# Fitting a nanobody to a DUF2635 protein

Let us begin with a methionine. It sat in a loop of the target, just after a proline and a glycine, offering a flexible, greasy side chain to any partner. The target was a DUF2635 domain-containing protein from Enterobacteriaceae, and the binder was a 123-residue nanobody.

The target: MNKMKVKAAPGMKFPMEDNARKYITTEAVIVENTAYYRRAVQDGDLILVAEEPETAEQDTGPEKAKVKKEKQVGSDE

The starting nanobody: QWQLVESGGGLVQAGGSLRLSCTASGFTSPILLMGWYRQTAGNEREWVAFIKRNGVAFYADSVKGRFTISRDNAKNTVYLQMNSLKPEDTAVYYCAALARIPGAGWGKQEMYWGQGTPVTVSS

Predicted structure:
């Protein structure tokens, strides 16, 4: 809930909130769900990683599977 | 219903040029990035270029200096100008759009794909 998994889009890197000398790259990392990172996701600078890889590609509405890792994932809605 | 409609593929000699285009329509959620991937037989899709809504472009190392991505916001269209083409550029080129999933929770995004347009570069 207080954390989310994000990665940078291909070809980009995005500075970490608490250490601007460290960057989020195309490898996904877990960060605190702060306004800093939420703005980056809204702007397309970061990609919110899907909670379950197998739930992609259907435009059937908000009815996503709730099977997810128990490791603090805040993107199951 | 959303669509990504590609055009501009074909057969060209090495050293030649092609211009691909992709028009997006029917998206009910914001498109965050648009761009291109390509795929050769037996391999995974390879990222080629993306462009943000603000016009900032990013390229794979293999195409830098030869390919240029641009966008026309009024037409919701992106273009890929491919110059100095090589036989290794032969692939099916897919338009890609990163957009939010309609009706899903906050921040959920997905890559949406066109049908692909084949490009063959003969030597």
């Amino acid at each position: 809930m207080n954390k989310m998994k994000v990665k940078a889009a291909p070809g980009m890197k995005f500075p970490m909130e608490d250490n601007a000398r460290k960057y989020i790259t195309t490898e996904a990392v877990i960060v605190e769900n702060t306004a800093y990172y939420r703005r980056a996701v809204q702007d397309g600078d970061l990609i919110l990683v899907a909670e379950e890889p197998e739930t992609a590609e259907q435009d059937t509405g908000p009815e996503k599977a709730k099977v997810k890792k128990e490791k603090q994932v805040g993107s199951d809605e | 219903q959303w669509q990504l409609v590609e055009s501009g593929g074909g057969l060209v000699q090495a050293g030649g040029s092609l211009r691909l285009s992709c028009t997006a329509s029917g998206f009910t959620s914001p498109i965050l990035l648009m761009g291109w991937y390509r795929q050769t037989a037996g391999n995974e899709r390879e990222w080629v270029a993306f462009i943000k809504r603000n016009g900032v472009a990013f390229y794979a190392d293999s195409v830098k200096g030869r390919f240029t991505i641009s966008r026309d916001n009024a037409k919701n269209t992106v273009y890929l100008q491919m110059n100095s083409l090589k036989p290794e550029d032969t692939a099916v080129y897919y338009c890609a759009a990163l957009a939010r999933i309609p009706g899903a929770g906050w921040g959920k995004q997905e890559m949406y794909w066109g049908q692909g347009t084949p490009v063959t570069v003969s030597s």

Numbering runs sequentially along each chain, with no antibody scheme. Every structure and outcome here was computed, and none was measured.

That methionine was the target's M12. At the start, the binder's W47, F50 and F58 covered its loop, P10 to M12. The binder's CDR3 reached a target helix carrying R38, V41 and Q42, along with strand residues L46 to L48 and E51. The binder's L32 rested on target G44, and its K52 paired with target D45.

## 1. Positions 100, 108 and 110

The first candidate changed R to L at position 100, K to A at position 108 and E to Y at position 110, all in CDR3. Relative to the start, predicted association was about the same.

The salt bridge to target E51 vanished, leaving alanine grazing target L48 and V73. Leucine only brushed target Q42, as arginine had, and position 110 still had no steady partner. The pose shifted, and new packing elsewhere may have offset the losses. The starting design stayed.

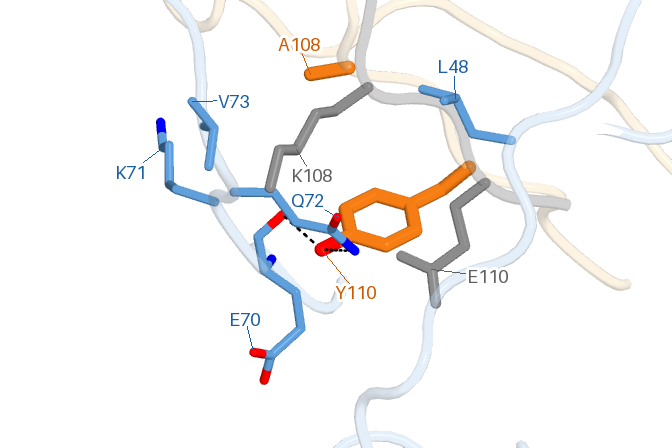
E to Y at position 110 and K to A at position 108 near target L48 and V73, with the old binder laid onto the new pose, old side chains gray, new ones orange and target residues blue. Only one of the repeated predictions is pictured each time, with dashes for its possible hydrogen bonds; the text goes by what most predictions agree on, which may be fewer bonds.

## 2. Positions 104, 106 and 109

Incorporating A to R at position 104, W to H at position 106 and Q to L at position 109 reduced predicted affinity.

The binder's A104 had been idle, but W106 had lain against target M4, R38 and V41, and Q109 had hydrogen-bonded to the target backbone at V41 and L48. Histidine offers less surface, and a leucine side chain cannot make those bonds. With no reliable pose, either explanation remained an inference.

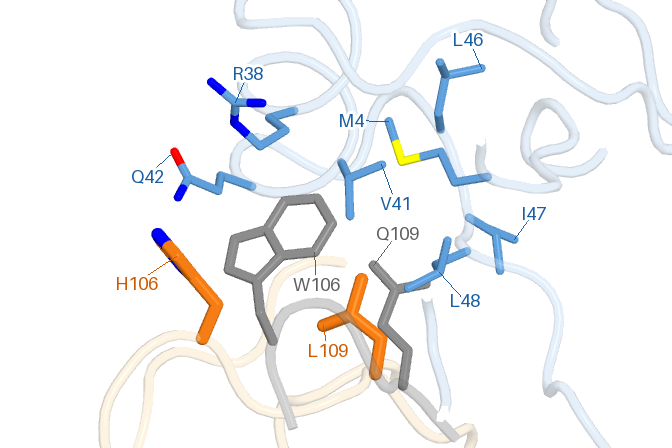
W to H at position 106 and Q to L at position 109, laid onto the earlier pose beside target M4, R38, V41 and L48.

## 3. Positions 106 and 109

For W to M at position 106 with Q to M at position 109, the prediction was a looser binder than the best design so far.

Again the binder could not be placed with confidence. Methionine is greasy but has neither a flat ring nor an amide, which suggested that hydrophobicity alone could not replace this pair.

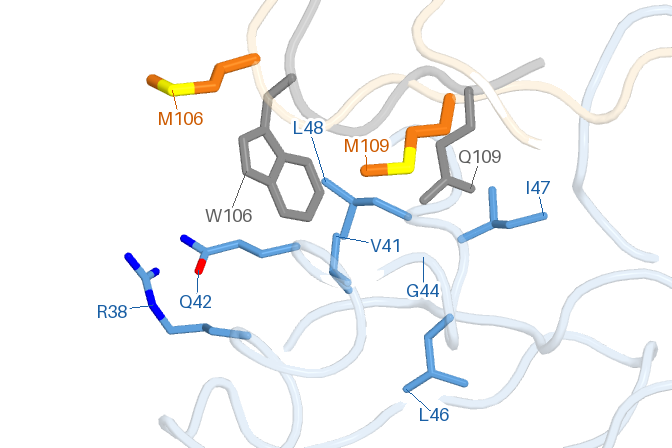
W to M at position 106 and Q to M at position 109, with target R38, V41 and L48.

## 4. Position 58

The binder was altered by F to Y at position 58, in CDR2. Its modelled grip stayed about as it was.

Both rings lay against target M12, although the pose shifted. The added hydroxyl apparently brought little, and phenylalanine was retained.

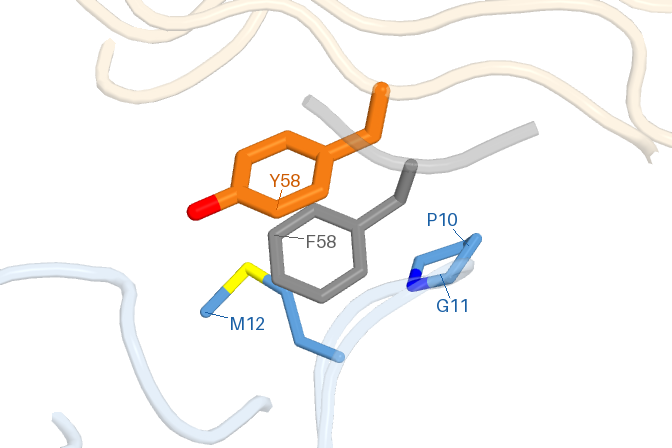
F to Y at position 58, with target P10, G11 and M12.

## 5. Position 108

Relative to the best design so far, K to G at position 108 strengthened the predicted association.

Glycine gave up the salt bridge to target E51 and made no lasting contact itself. But the binder resettled: its Q109 gained a hydrogen bond to the backbone of target L46, its L32 met target D43, and its W106 met target N33. Perhaps a more flexible backbone let this version of CDR3 seat better. The change was carried forward.

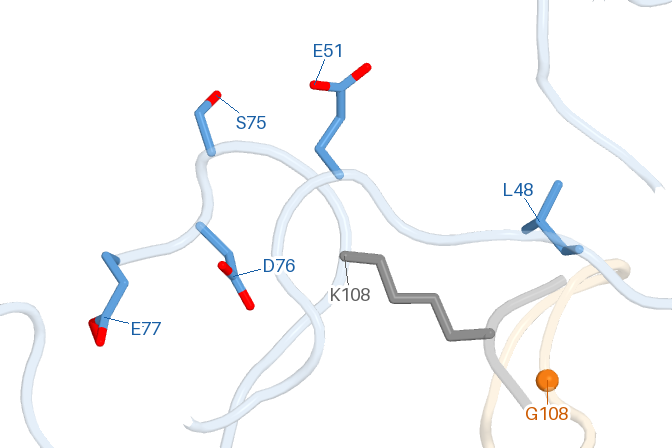
K to G at position 108, with target L48 and E51.

## 6. Position 109

Incorporating Q to N at position 109 boosted predicted affinity.

Asparagine carries the same amide on a shorter arm. It kept the hydrogen bonds to the target backbone at V41, L46 and L48 and the packing on V41, while leaving I47. The binder's L98 now leaned on target I47 and its R100 bonded to the backbone of target Q42, though its W106 left target N33. The shorter reach may have drawn the loop closer. N109 was kept.

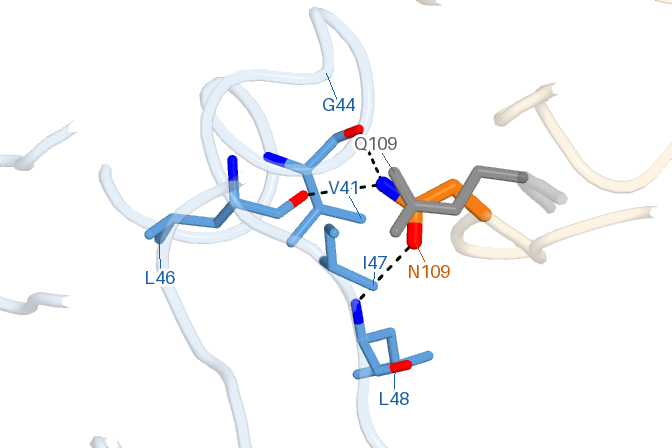
Q to N at position 109, with target V41, L46, I47 and L48.

## 7. Position 98

For L to S at position 98, the prediction was a far looser binder.

This CDR3 leucine had covered target G44 and I47. Small, polar serine would probably leave that nonpolar patch bare, and no dependable pose emerged. As a lone change, it pointed directly to the leucine's importance.

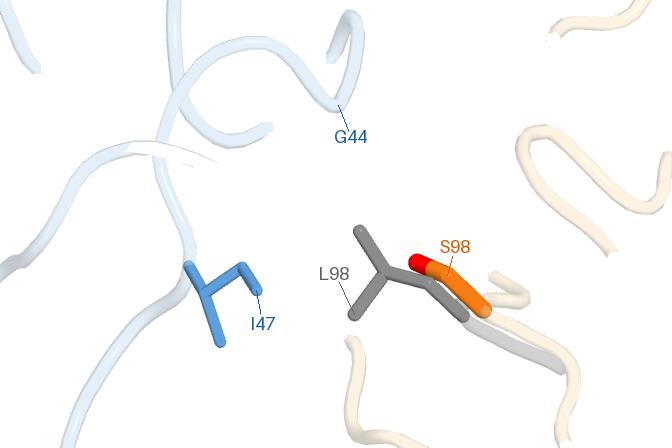
L to S at position 98, laid onto the earlier pose beside target G44 and I47.

## 8. Positions 105 and 108

The binder was altered by G to S at position 105 and G to K at position 108. Its modelled grip tightened.

Where glycine had skimmed target V41 and L48, lysine lay along target L48 and E51 and restored the salt bridge. Serine found no steady partner, but the backbone of binder G107 gained a hydrogen bond to target Q42. Recall that removing this lysine had helped earlier. Its value may have depended on the new neighbors, S105 and N109, or serine may have supplied the gain. Both changes were kept.

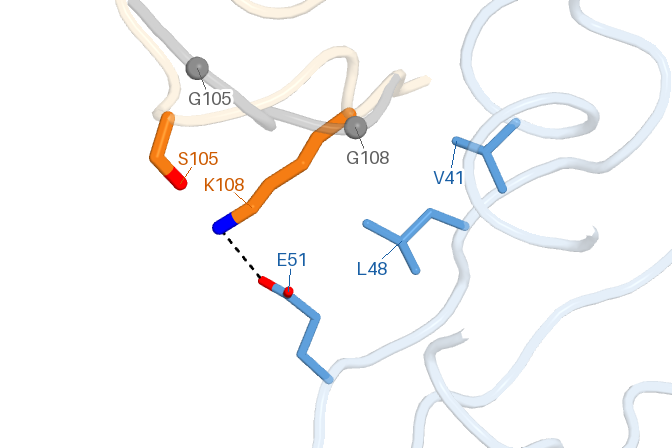
G to K at position 108 and G to S at position 105, with target V41, L48 and E51.

## 9. Positions 58 and 111

Relative to the best design so far, F to T at position 58 with M to E at position 111 greatly weakened the predicted association.

The binder's F58 had rested on target M12, and its M111 had grazed target I47. Both nonpolar side chains became polar, but without a trustworthy pose the loss could not be assigned to either.

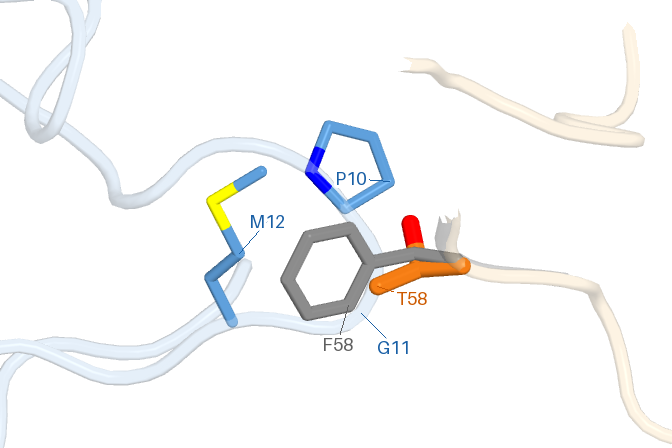
F to T at position 58, laid onto the earlier pose beside target P10, G11 and M12.

## 10. Positions 106, 108 and 109

Incorporating W to S at position 106, K to G at position 108 and N to L at position 109 sharply reduced predicted affinity.

Together these removed the ring on the target helix, the charge facing target E51 and the amide that held the target backbone. No convincing pose remained, plausibly because CDR3 had lost so much at once.

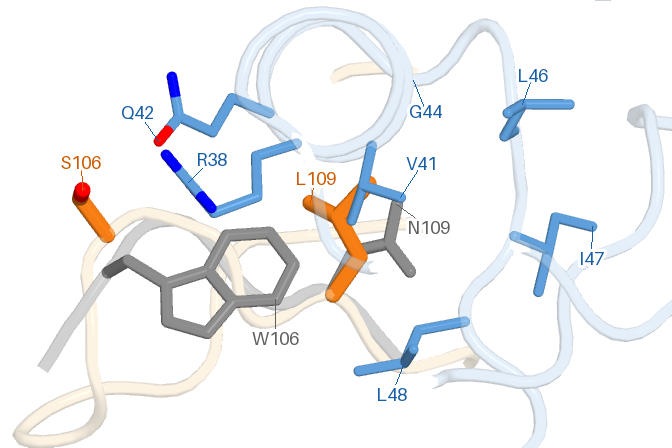
N to L at position 109 and W to S at position 106, laid onto the earlier pose beside target R38, V41 and L48.

## 11. Positions 58, 100 and 108

For F to Y at position 58, R to P at position 100 and K to A at position 108, the prediction was a looser binder.

Tyrosine still covered target M12. Proline, however, lost arginine's packing and hydrogen bond at target Q42, and alanine lost the salt bridge to target E51. Since tyrosine alone had been neutral earlier, the CDR3 changes were the likelier cause.

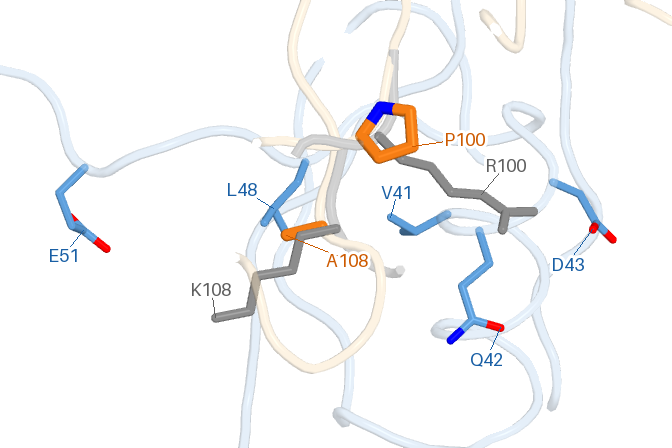
K to A at position 108 and R to P at position 100, with target Q42, L48 and E51.

## 12. Positions 33, 58 and 111

The binder was altered by L to G at position 33, F to T at position 58 and M to E at position 111. Its modelled grip tightened.

In CDR1, glycine surrendered leucine's contact with target M12, and the binder's F50 gained one. Threonine nestled against target G11 and M12 and hydrogen-bonded to the backbone of target P10. Glutamate lay on target I47 and formed a salt bridge with target K7.

Now compare candidate 9, which fared badly and differed only in having L33. Removing that leucine may have made room around the target's methionine, letting the polar side chains reach their partners. All three changes were carried forward.

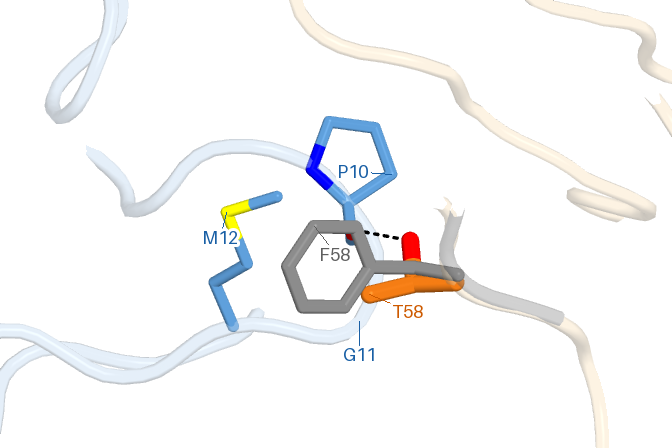
F to T at position 58 near target P10, G11 and M12, with the old binder laid onto the new pose.

## 13. Position 102

Relative to the best design so far, P to G at position 102 greatly weakened the predicted association.

Neither residue touched the target steadily. The pose moved and the binder's K108 lost its packing against target E51, which hardly explained so large a drop. Proline's rigidity may have been holding CDR3 in shape.

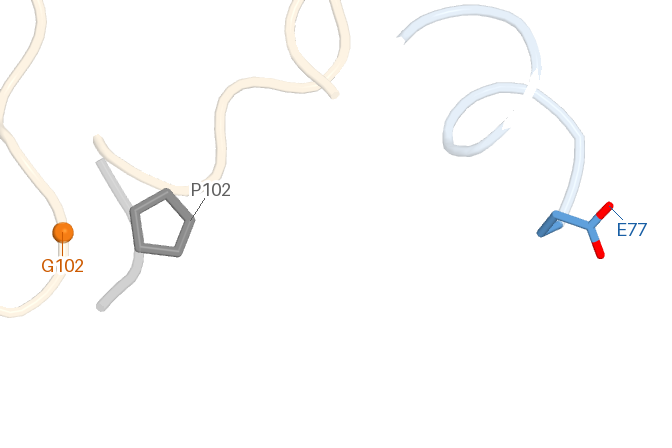
P to G at position 102, with target E77.

## 14. Positions 106, 108 and 109

Incorporating W to H at position 106, K to H at position 108 and N to L at position 109 cut predicted affinity steeply.

The pose was uncertain, so we can only reason from chemistry. Histidine would cover less of the target helix than tryptophan and, being mostly neutral, pair less well with target E51 than lysine. Leucine again lacked the amide for the target backbone.

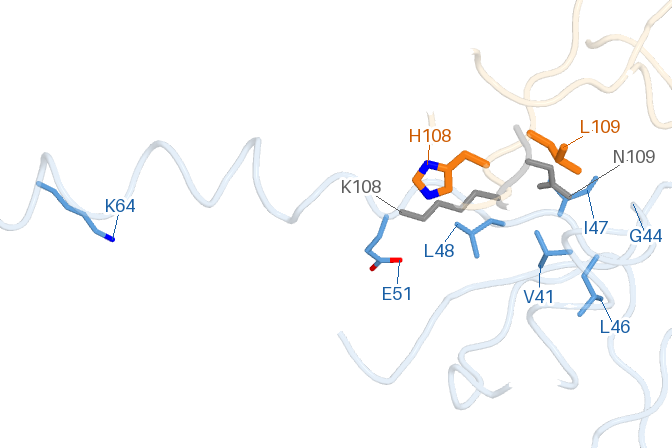
N to L at position 109 and K to H at position 108, with target V41, L46, L48 and E51.

## 15. Position 110

For E to W at position 110, the prediction was a far looser binder.

Glutamate had made no steady contact, whereas tryptophan reached target A50. But the pose shifted, and the binder's K108 lost both its packing and its salt bridge with target E51. The bulky ring seemed to gain its contact by disturbing the loop.

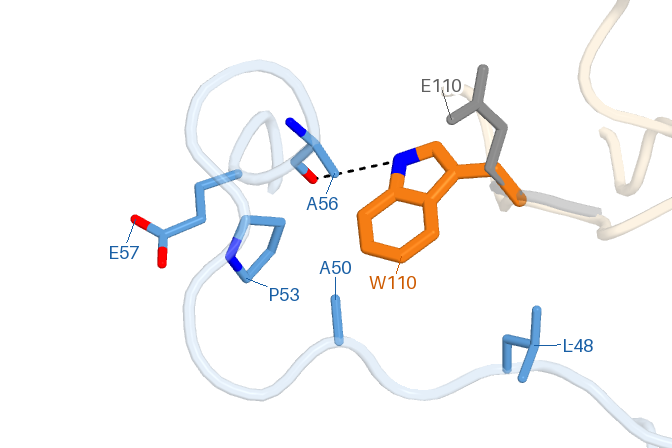
E to W at position 110 near target L48 and A50, with the old binder laid onto the new pose.

## 16. Position 28

The binder was altered by T to S at position 28. Its modelled grip was essentially unchanged.

This CDR1 position had no stable target contact either way, so losing a methyl group presumably mattered little. Threonine stayed.

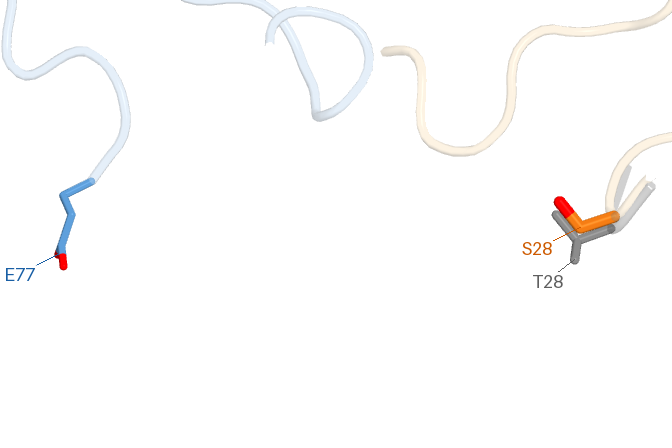
T to S at position 28, with target E77.

## 17. Positions 50, 58 and 111

Relative to the best design so far, F to P at position 50, T to Y at position 58 and E to D at position 111 greatly weakened the predicted association.

No reliable pose was found. Proline removed a ring that had covered target A9, P10 and M12, and may have distorted the binder's strand. Tyrosine might miss threonine's bond to target P10, and aspartate might fall short of target K7. These effects could not be separated.

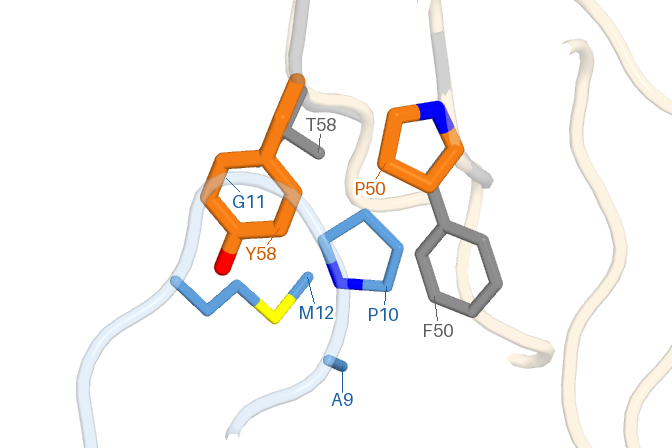
T to Y at position 58 and F to P at position 50, laid onto the earlier pose beside target A9 to M12.

## 18. Positions 50 and 107

Incorporating F to L at position 50 and G to P at position 107 reduced predicted affinity.

Leucine only skimmed target A9, P10 and M12, where phenylalanine had sat snugly. Proline traded glycine's backbone hydrogen bond to target Q42 for packing, and the binder's R100 stopped packing there. Either change could have been responsible.

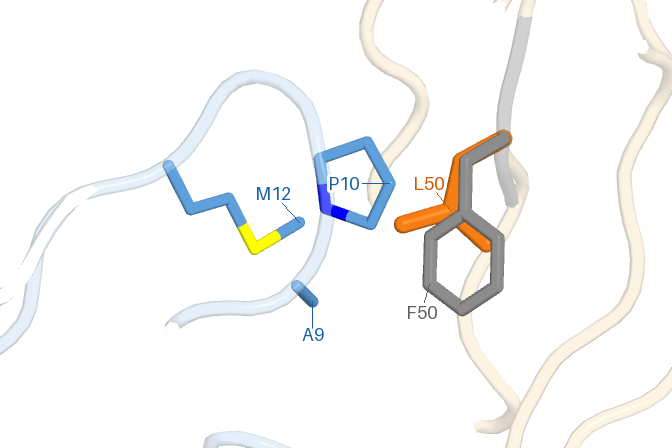
F to L at position 50 near target A9, P10 and M12, with the old binder laid onto the new pose.

## 19. Position 100

For R to Y at position 100, the prediction was a far looser binder than the best design so far.

Tyrosine still leaned on target Q42 but lost the hydrogen bond to its backbone. As the pose moved, the binder's L32 left target D43 and its K108 left target E51. Arginine had seemed dispensable in candidate 1, so it probably became important once that bond had formed.

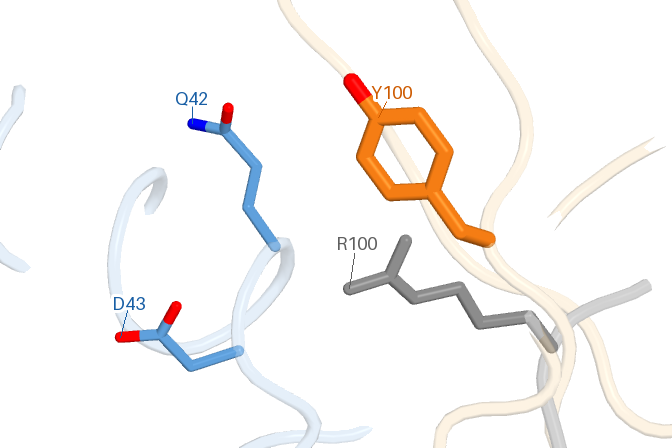
R to Y at position 100, with target Q42 and D43.

## The best design and what this target favored

Candidate 12 was the best overall, predicted to bind far better than the start. It carried L to G at position 33, F to T at position 58, G to S at position 105, Q to N at position 109 and M to E at position 111.

Its sequence: QWQLVESGGGLVQAGGSLRLSCTASGFTSPILGMGWYRQTAGNEREWVAFIKRNGVATYADSVKGRFTISRDNAKNTVYLQMNSLKPEDTAVYYCAALARIPGASWGKNEEYWGQGTPVTVSS

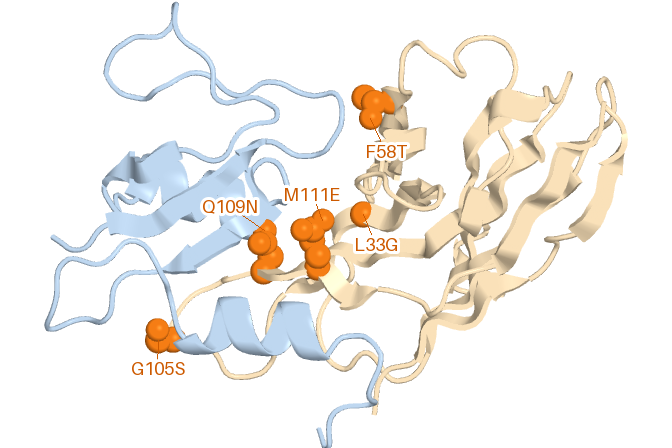
The whole final complex, with the target pale blue, the binder pale orange and side chains that differ from the start as orange spheres.

So what did this target want? Along its helix and strand, the predictions favored a broad aromatic ring at binder position 106, a short amide at 109 for the target backbone, a nonpolar leucine at 98 and an arginine at 100 for target Q42. The case for W106 was less direct, since it was never changed alone. Around target M12, they favored the binder's aromatic F50, with T58 and E111 accepted once glycine occupied position 33. Complementary charges completed the confidently modelled interface: binder K52, K108 and E111 faced target D45, E51 and K7, though K108 had not helped in the starting loop.

The predictions argued against replacing the binder's ring at 106 and amide at 109 together, or putting serine at 98, tyrosine at 100, glycine at 102 or tryptophan at 110. Those last two positions had made no steady contact with the target, so a CDR3 residue that looked idle was not necessarily free to change.